Side-chain swaps in a nanobody against a bacterial antibiotic biosynthesis monooxygenase

The target is a bacterial antibiotic biosynthesis monooxygenase: MSLKVLIKRKVPPAMRDEIMNLIKELRSRATVQTGYITGETLQRLDEPDEFLVISSWQNLDDWNKWMNSAIRTEIRQRIEILAGAKESYEVYYHPGPASATLSGFKGWEGG

The starting nanobody, numbered sequentially along its chain, is: EVQLVESGGGVVQPGGSLRLSCVASRINFSSAIMAWYRQTPGNQRDWLATIFSNGRSIYADSVKGRFTVSRDNAKNTVYLQMNSLRPEDTALYYCRDHKGSYWGQGTLVTVSS

The predicted pose of the binder on its target:
């Protein structure tokens, strides 16, 4: 079941160029990971220091492998230092047709 | 290559204070952005504070008001003054610069009665 992952980050103006370069590097490395589908970066209209990355992944296991990878962790920590804030994220799935069973993905299952 | 040496850890009672030091070598320290992290067993390193080259600092909410970061560019050293320590501050403490993937050995802080 494909997933949408929403990642929120503070990107303060003083460090914006450097943080945005690191976000671009995260995207570049994510695009070659197994299970990556697509992604986009959005800026919040009423809070322009807040950025939202929406990415799509083929399944939870592939997202978890990327999320916990050494390379993602290292780049995230560099962003964290410059932003003075941690990222937050939420994971969503596409609801399936009402007749679908597990392919409709009724809840978050580990594993 | 970059070397980071943390020191100043120890055992302290709740409410106590400690001052940690981190000496960095083989970097352009005066222009470096430095940060403190801590780690408990089984968890990833958790960001605590950043100090910019001009001395401005930012803190995680969990330590704001209790911890103060400072730097001495002449000694290539960043400090973490920890006040009002709590048992949940028990951890291995690390410093790093914003560019590096280098971690030192860390310095252990134990807060227990």
């Amino acid at each position: 079941m494909s997933l949408k992952v929403l990642i929120k980050r503070k990107v303060p103006p003083a460090m914006r160029d450097e943080i945005m370069n690191l976000i671009k590097e995260l995207r570049s490395r994510a695009t070659v990971q197994t299970g990556y589908i697509t992604g986009e970066t959005l800026q919040r209209l009423d809070e322009p220091d807040e950025f939202l990355v929406i990415s799509s992944w083929q399944n939870l296991d592939d997202w978890n492998k990327w999320m916990n990878s050494a390379i993602r962790t290292e780049i995230r920590q560099r962003i964290e230092i410059l932003a003075g804030a941690k990222e937050s994220y939420e994971v969503y799935y596409h609801p399936g047709p009402a007749s679908a069973t597990l392919s409709g993905f009724k809840g978050w299952e580990g594993g | 290559e970059v070397q980071l040496v943390e020191s100043g850890g120890g055992v302290v009672q709740p409410g106590g204070s400690l001052r940690l030091s981190c000496v960095a070598s083989r970097i352009n320290f005066s222009s470096a952005i430095m940060a403190w992290y801590r780690q408990t067993p089984g968890n990833q390193r958790d960001w605590l504070a950043t100090i910019f080259s001009n001395g401005r600092s930012i803190y995680a909410d969990s330590v704001k008001g209790r911890f103060t970061v400072s730097r001495d560019n002449a000694k290539n050293t960043v400090y973490l003054q920890m006040n009002s320590l709590r048992p949940e501050d028990t951890a291995l403490y690390y410093c790093r610069d914003h560019k590096g993937s280098y971690w030192g050995q860390g310095t252990l802080v134990t807060v227990s009665s």

All structures and changes in binding described here are predicted, and none is measured.

Given Arg96→Gly in the binder's CDR3, the first variant is expected to fall short of the starting design in binding. The arginine forms a salt bridge with the target's Glu74, hydrogen-bonds to Gln77 and lies against Ile81, all helical residues. Glycine has no side chain to do these jobs, which probably explains why the variant finds no reliable placement. The starting design remains the incumbent, the best so far.

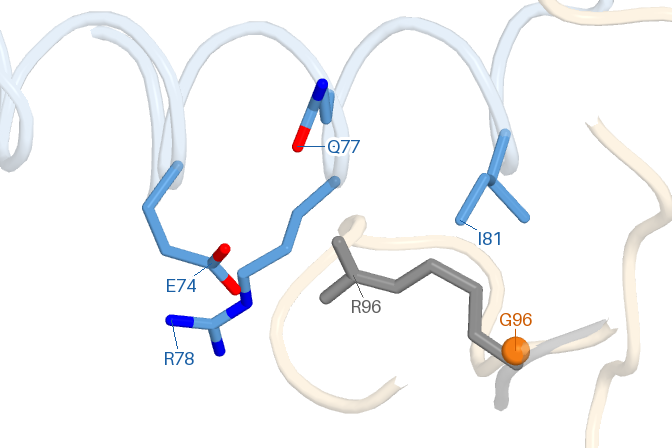
Arg96→Gly laid onto the earlier pose, with the old side chain gray, the new residue orange and target Glu74, Gln77, Arg78 and Ile81 blue. The close-ups each come from a single predicted structure, whose polar contacts are dashed; a bond that most other predictions lack is treated as absent in the text.

The predicted affinity conferred by Ile58→Val in CDR2 far exceeds the incumbent's. Isoleucine only grazes the target's loop residue Gly84, whereas valine, one carbon smaller, rests against it. The binder's framework Trp47 gains contact with target Ala85 and Lys86, although binder His98 loses its hydrogen bond to target Glu18. The shorter side chain may let this loop settle closer. This variant becomes the incumbent.

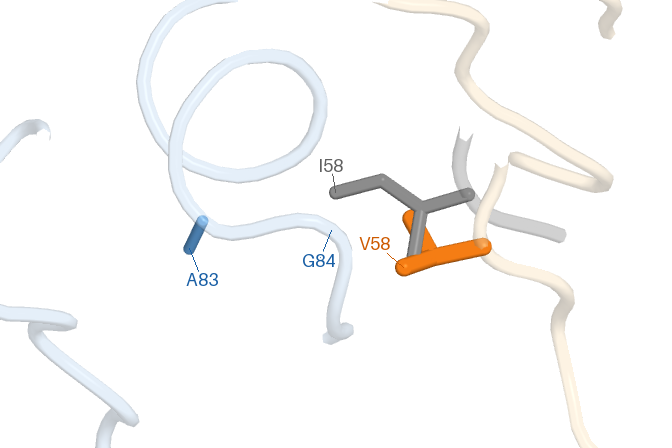
Ile58→Val beside target Ala83 and Gly84.

Carrying Ser101→Asn in CDR3, the binder is predicted to be greatly impaired in binding. The serine just brushes the target's Glu74, and with the larger asparagine no convincing complex emerges. So faint a contact does not explain so large a loss. Serine stays.

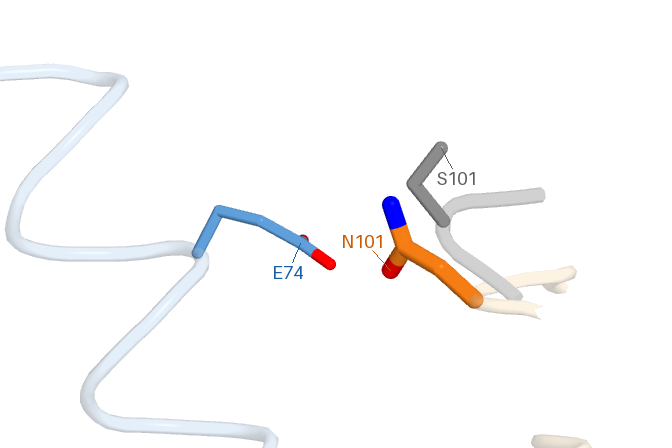
Ser101→Asn laid onto the earlier pose, near target Glu74.

With Phe52→Leu and Val58→Leu, both in CDR2, the modelled binder holds the target much less firmly. In the incumbent, Phe52 leans on the target's Met15 and Val58 on its Gly84, but the variant's position is uncertain. Losing an aromatic face against methionine could hurt, as could restoring bulk beside the loop. The pair cannot be separated, and neither is kept.

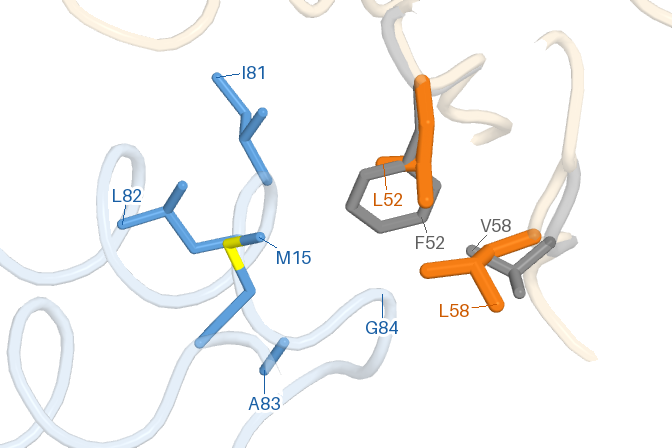
Phe52→Leu and Val58→Leu laid onto the earlier pose, near target Met15, Ile81, Leu82 and Gly84.

The CDR1 pair Ile33→Val and Ala35→Gly is predicted to underperform the incumbent by a wide margin. Valine retains isoleucine's faint contacts with the target's Met15 and Ile81 but no longer reaches Leu82. Glycine only skims Ile81, where alanine's methyl group sits snugly. The binder's Tyr37 and Arg96 also lose their packing with Ile81, and Tyr37 its hydrogen bond to target Glu80. Together the swaps appear to hollow out the cradle around Ile81, and both are dropped.

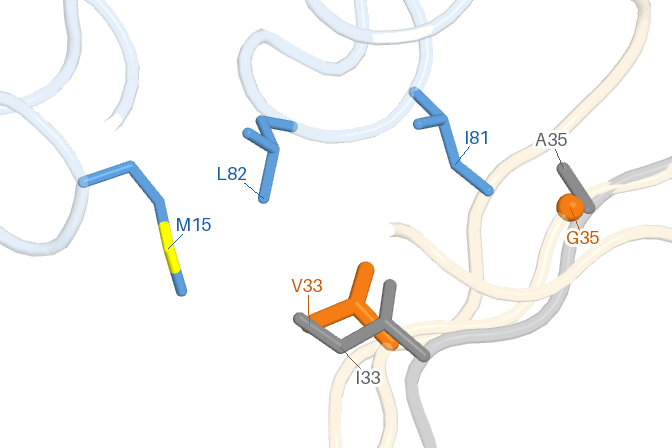
Ile33→Val and Ala35→Gly beside target Met15, Ile81 and Leu82.

Ile33→Leu seems to diminish predicted affinity. Leucine makes fuller contact with the target's Met15 and Leu82 than isoleucine does, though it gives up a light touch on Ile81, and the binder's framework Gln44 now meets target Thr73. These contacts do not account for the decline, a reminder that more contact need not mean a better design. Isoleucine stays.

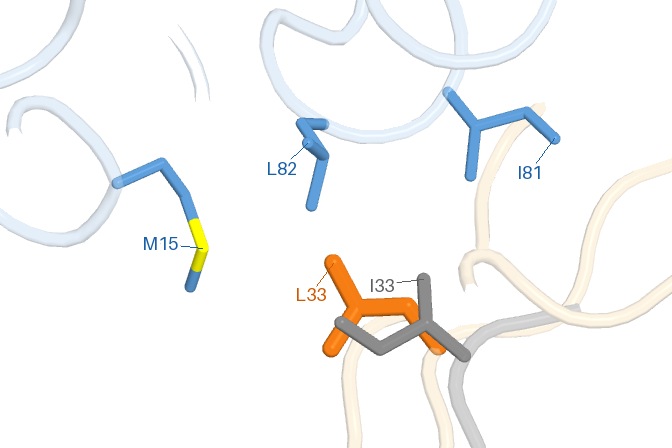
Ile33→Leu beside target Met15, Ile81 and Leu82.

Given Val58→Leu in CDR2 and His98→Leu in CDR3, the variant is expected to fall far short of the incumbent in binding. It has no dependable pose to replace the contacts of Val58 with the target's Gly84 and of His98 with its Ile81 and Leu82. Leucine might seem a natural partner for those two hydrophobic residues, but it lacks histidine's flat ring. Either swap could be responsible, and both are discarded.

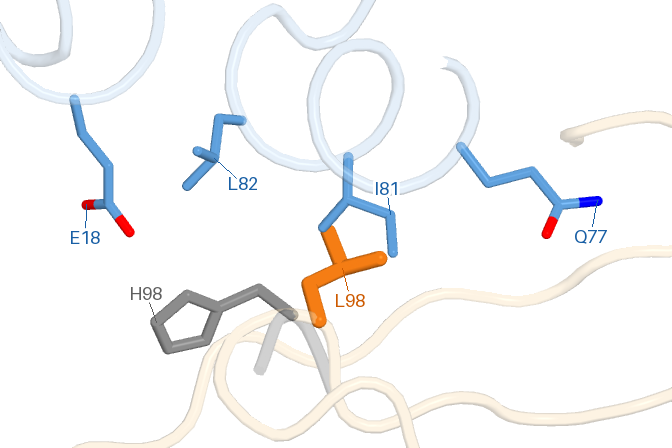
His98→Leu laid onto the earlier pose, near target Glu18, Gln77, Ile81 and Leu82.

The computed affinity conferred by Thr50→Leu in CDR2 and Asp97→Pro in CDR3 trails the incumbent's badly. Thr50 both touches the side chain of the target's Ile81 and hydrogen-bonds to its backbone, while Asp97 scarcely reaches that residue. Leucine has no hydroxyl for the bond, and proline may distort CDR3. Either could explain why the variant lacks a well-defined position, and the incumbent stands.

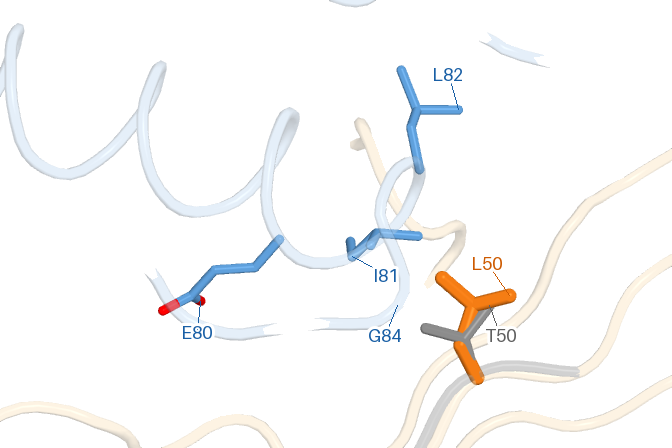
Thr50→Leu laid onto the earlier pose, near target Glu80, Ile81, Leu82 and Gly84.

Carrying Gly100→Arg in CDR3, the binder is predicted to be improved in binding. Glycine has no lasting contact with the target, and arginine only brushes its Glu74, without a salt bridge. Direct contact therefore explains little, though replacing a flexible glycine may steady the loop. This variant becomes the incumbent.

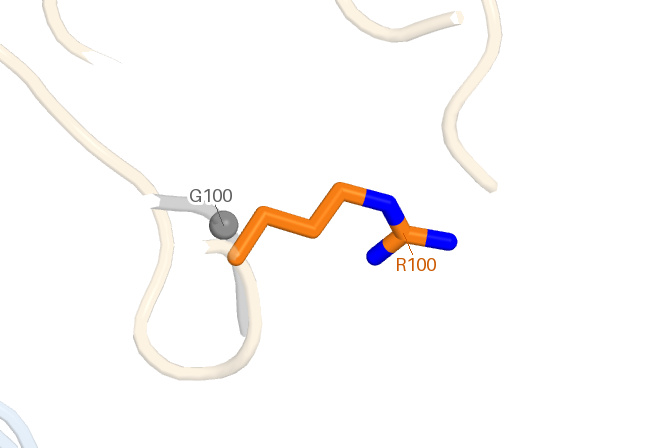
Gly100→Arg, with no target residue close enough to be drawn.

With Ile33→Met, the modelled binder holds the target much less firmly. In this incumbent the isoleucine rests against the target's Met15, whereas the methionine variant cannot be placed reliably. Since leucine also fares worse here, the position may need isoleucine's particular branched shape as well as its hydrophobicity. The swap is dropped.

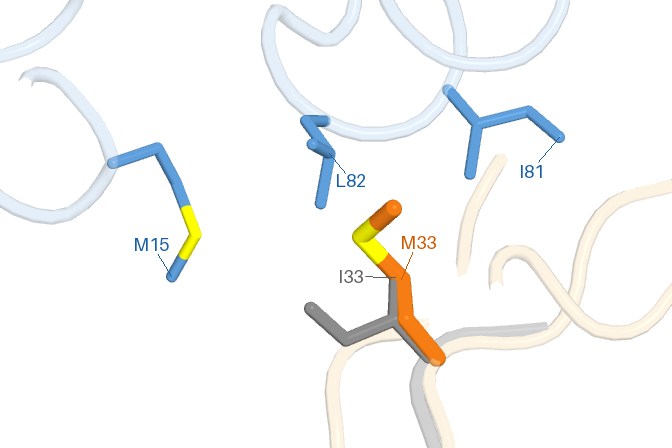
Ile33→Met laid onto the earlier pose, near target Met15, Ile81 and Leu82.

Together in CDR3, His98→Val and Lys99→Tyr are predicted to underperform the incumbent severely. His98 covers the target's Ile81 and Leu82, and Lys99 lightly touches its Arg78, but no trustworthy arrangement appears for the new pair. Valine may be too short to replace the ring, or tyrosine may disturb the loop. Neither is carried forward.

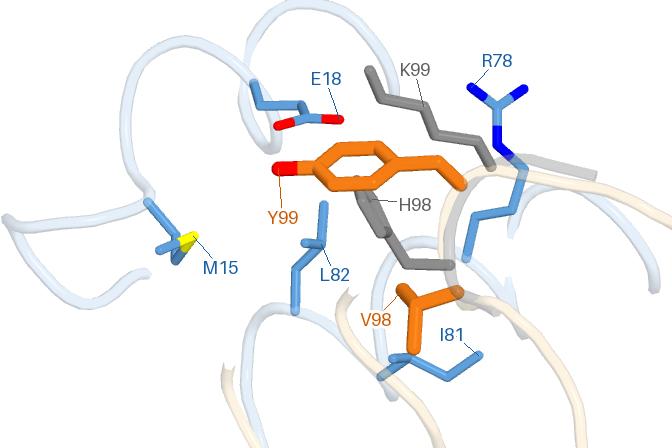
His98→Val and Lys99→Tyr laid onto the earlier pose, near target Arg78, Ile81 and Leu82.

Phe52→Tyr in CDR2 and His98→Tyr in CDR3 seem jointly to enhance predicted affinity. Tyr52 preserves the contact with the target's Met15 and adds a hydrogen bond to the backbone of Leu82. Tyr98 stays against Leu82 and trades Ile81 for Arg78, while the binder's Arg96 regains a hydrogen bond to target Gln77. Both swaps keep a flat ring and add a hydroxyl, which plausibly suits a hydrophobic patch with polar edges. The credit is shared, and both enter the new incumbent.

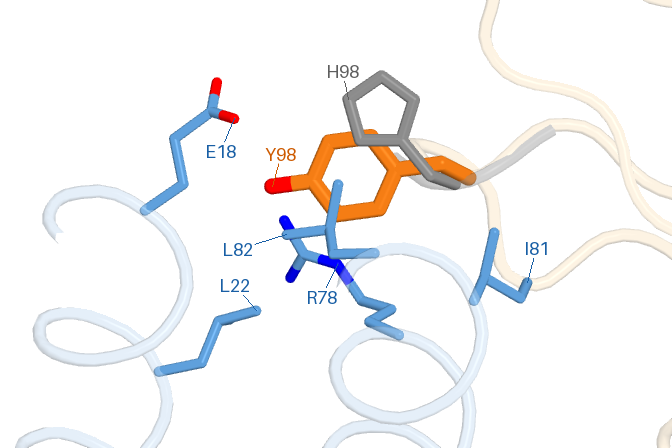
His98→Tyr beside target Glu18, Leu22, Arg78, Ile81 and Leu82.

Given Tyr52→Leu and Tyr98→Leu, the variant is expected to fall well below the incumbent in binding. The swaps remove the rings that meet the target's Met15, Arg78 and Leu82, along with the hydroxyl available to Leu82's backbone, and no credible complex results. This again suggests that hydrophobicity cannot stand in for aromatic shape, though neither leucine is tested alone. Both tyrosines stay.

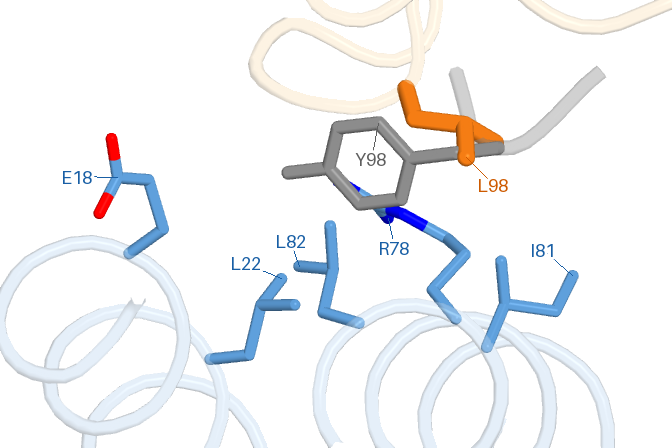
Tyr98→Leu with target Glu18, Leu22, Arg78, Ile81 and Leu82.

The predicted affinity conferred by Ser101→Asn, now in the binder with both tyrosines, trails the incumbent's by far. Serine here sits directly against the target's Glu74, and the asparagine variant again has no settled pose. The extra bulk may be awkward in this version of CDR3, but the contacts do not establish a cause. Serine is retained.

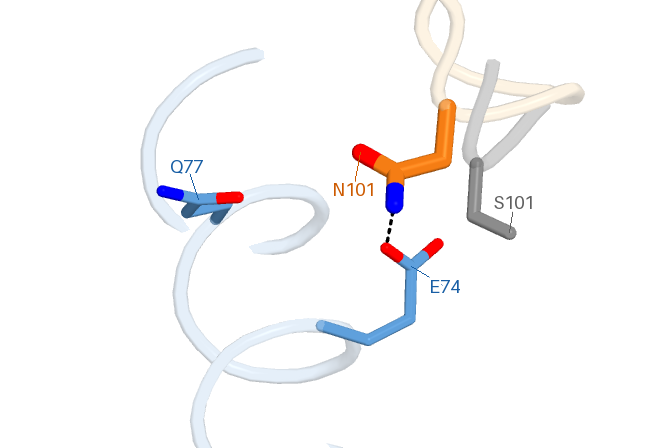
Ser101→Asn with target Glu74 and Gln77.

Carrying Ile33→Gln in CDR1 and Thr50→Ile in CDR2, the binder is predicted to be severely impaired in binding. Glutamine puts a polar amide where isoleucine meets the target's Met15. Isoleucine at 50 keeps threonine's branching but lacks the hydroxyl that can bond to the backbone of target Ile81. Either change might leave the placement as uncertain as it is, and both are rejected.

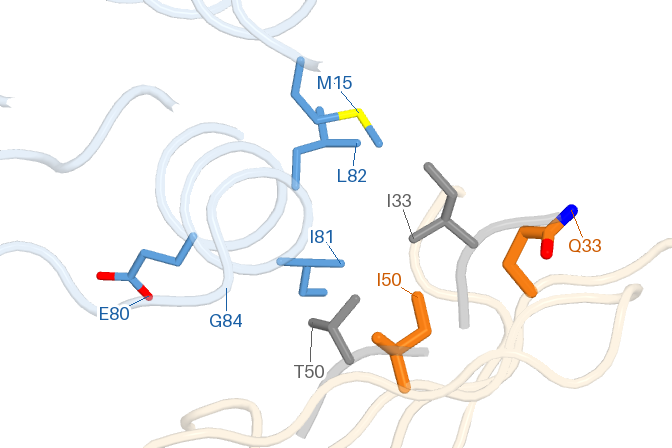
Thr50→Ile and Ile33→Gln laid onto the earlier pose, near target Met15, Glu80, Ile81 and Leu82.

With Arg100→Leu, the modelled binder holds the target about as firmly as the incumbent does. Arginine has no persistent target contact in this design, and leucine merely grazes the target's Glu74, while the binder's Tyr98 shifts from target Arg78 to Ile81. Positive charge thus looks dispensable here, which fits the idea that the earlier gain comes from replacing glycine. The incumbent keeps its arginine.

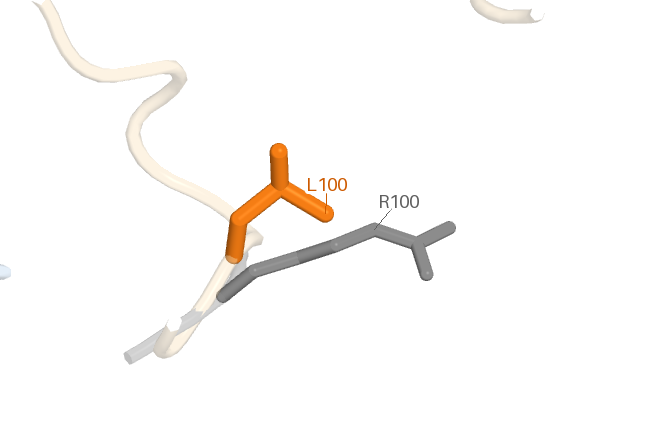
Arg100→Leu, with no target residue near enough to be shown.

The CDR3 pair Tyr98→His and Ser101→Asn is predicted to roughly match the incumbent. Histidine lies against the target's Ile81 and Leu82 in place of tyrosine's Arg78 and Leu82. Asparagine takes over serine's contact with target Glu74, although the binder's Arg96 loses its salt bridge to that residue. Asparagine is therefore tolerated in this combination, despite faring poorly before both with His98 and with Tyr98. Its effect appears to depend on the surrounding sequence, in a way the contacts leave unexplained. The incumbent stays.

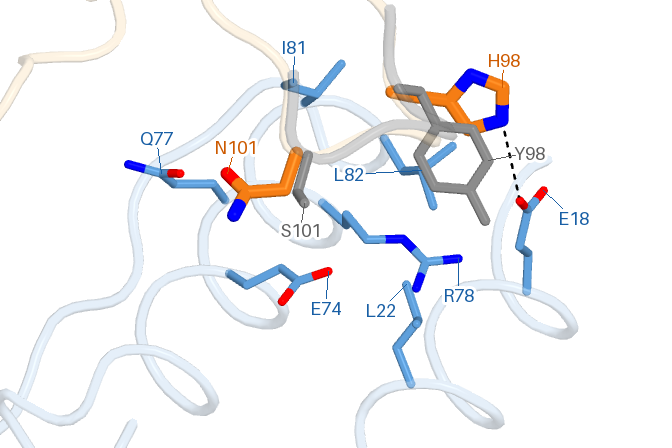
Tyr98→His and Ser101→Asn beside target Glu74, Arg78, Ile81 and Leu82.

The best design overall carries Phe52→Tyr, Ile58→Val, His98→Tyr and Gly100→Arg. It is predicted to bind far better than the starting nanobody, with moderate confidence in its modelled interface.

Its sequence is: EVQLVESGGGVVQPGGSLRLSCVASRINFSSAIMAWYRQTPGNQRDWLATIYSNGRSVYADSVKGRFTVSRDNAKNTVYLQMNSLRPEDTALYYCRDYKRSYWGQGTLVTVSS

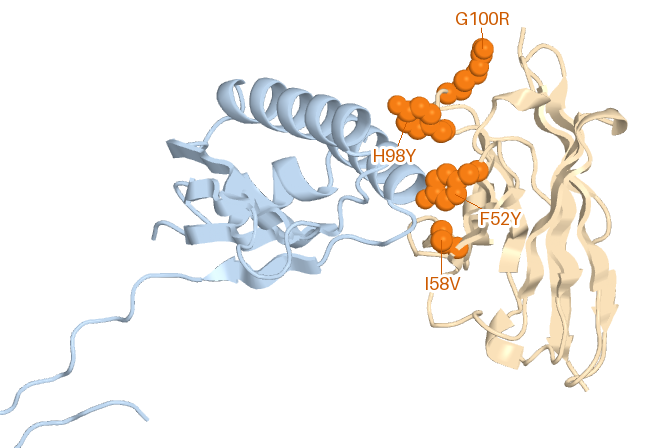
The whole final complex, with the target pale blue, the binder pale orange and the side chains that differ from the start as orange spheres.

The predictions favor a binder that cradles the target's Ile81 with Ala35, Tyr37, Thr50 and Arg96. Polar groups secure that cradle: Thr50 bonds to the backbone of target Ile81, Tyr37 to Glu80 and the backbone of Gln77, and Arg96 to Glu74 and Gln77. Beside it, the target's Met15 and Leu82 suit isoleucine at binder position 33 and rings at 52 and 98, with two tyrosines doing well and histidine at 98 workable. The target's loop from Gly84 to Lys86 suits a compact valine at binder position 58, alongside the framework's Trp47 and the salt bridge from Asp46 to Lys86. At the edge, arginine or leucine is favored over glycine at binder position 100, and serine is the safer choice at 101.

The predictions disfavor stripping the binder's Arg96 of its side chain or exchanging Ile33 for leucine or methionine. On the weaker evidence of paired swaps, they also argue against glycine at 35, leucine at 58, losing the hydroxyl at 50, and aliphatic side chains in place of the rings at 52 and 98.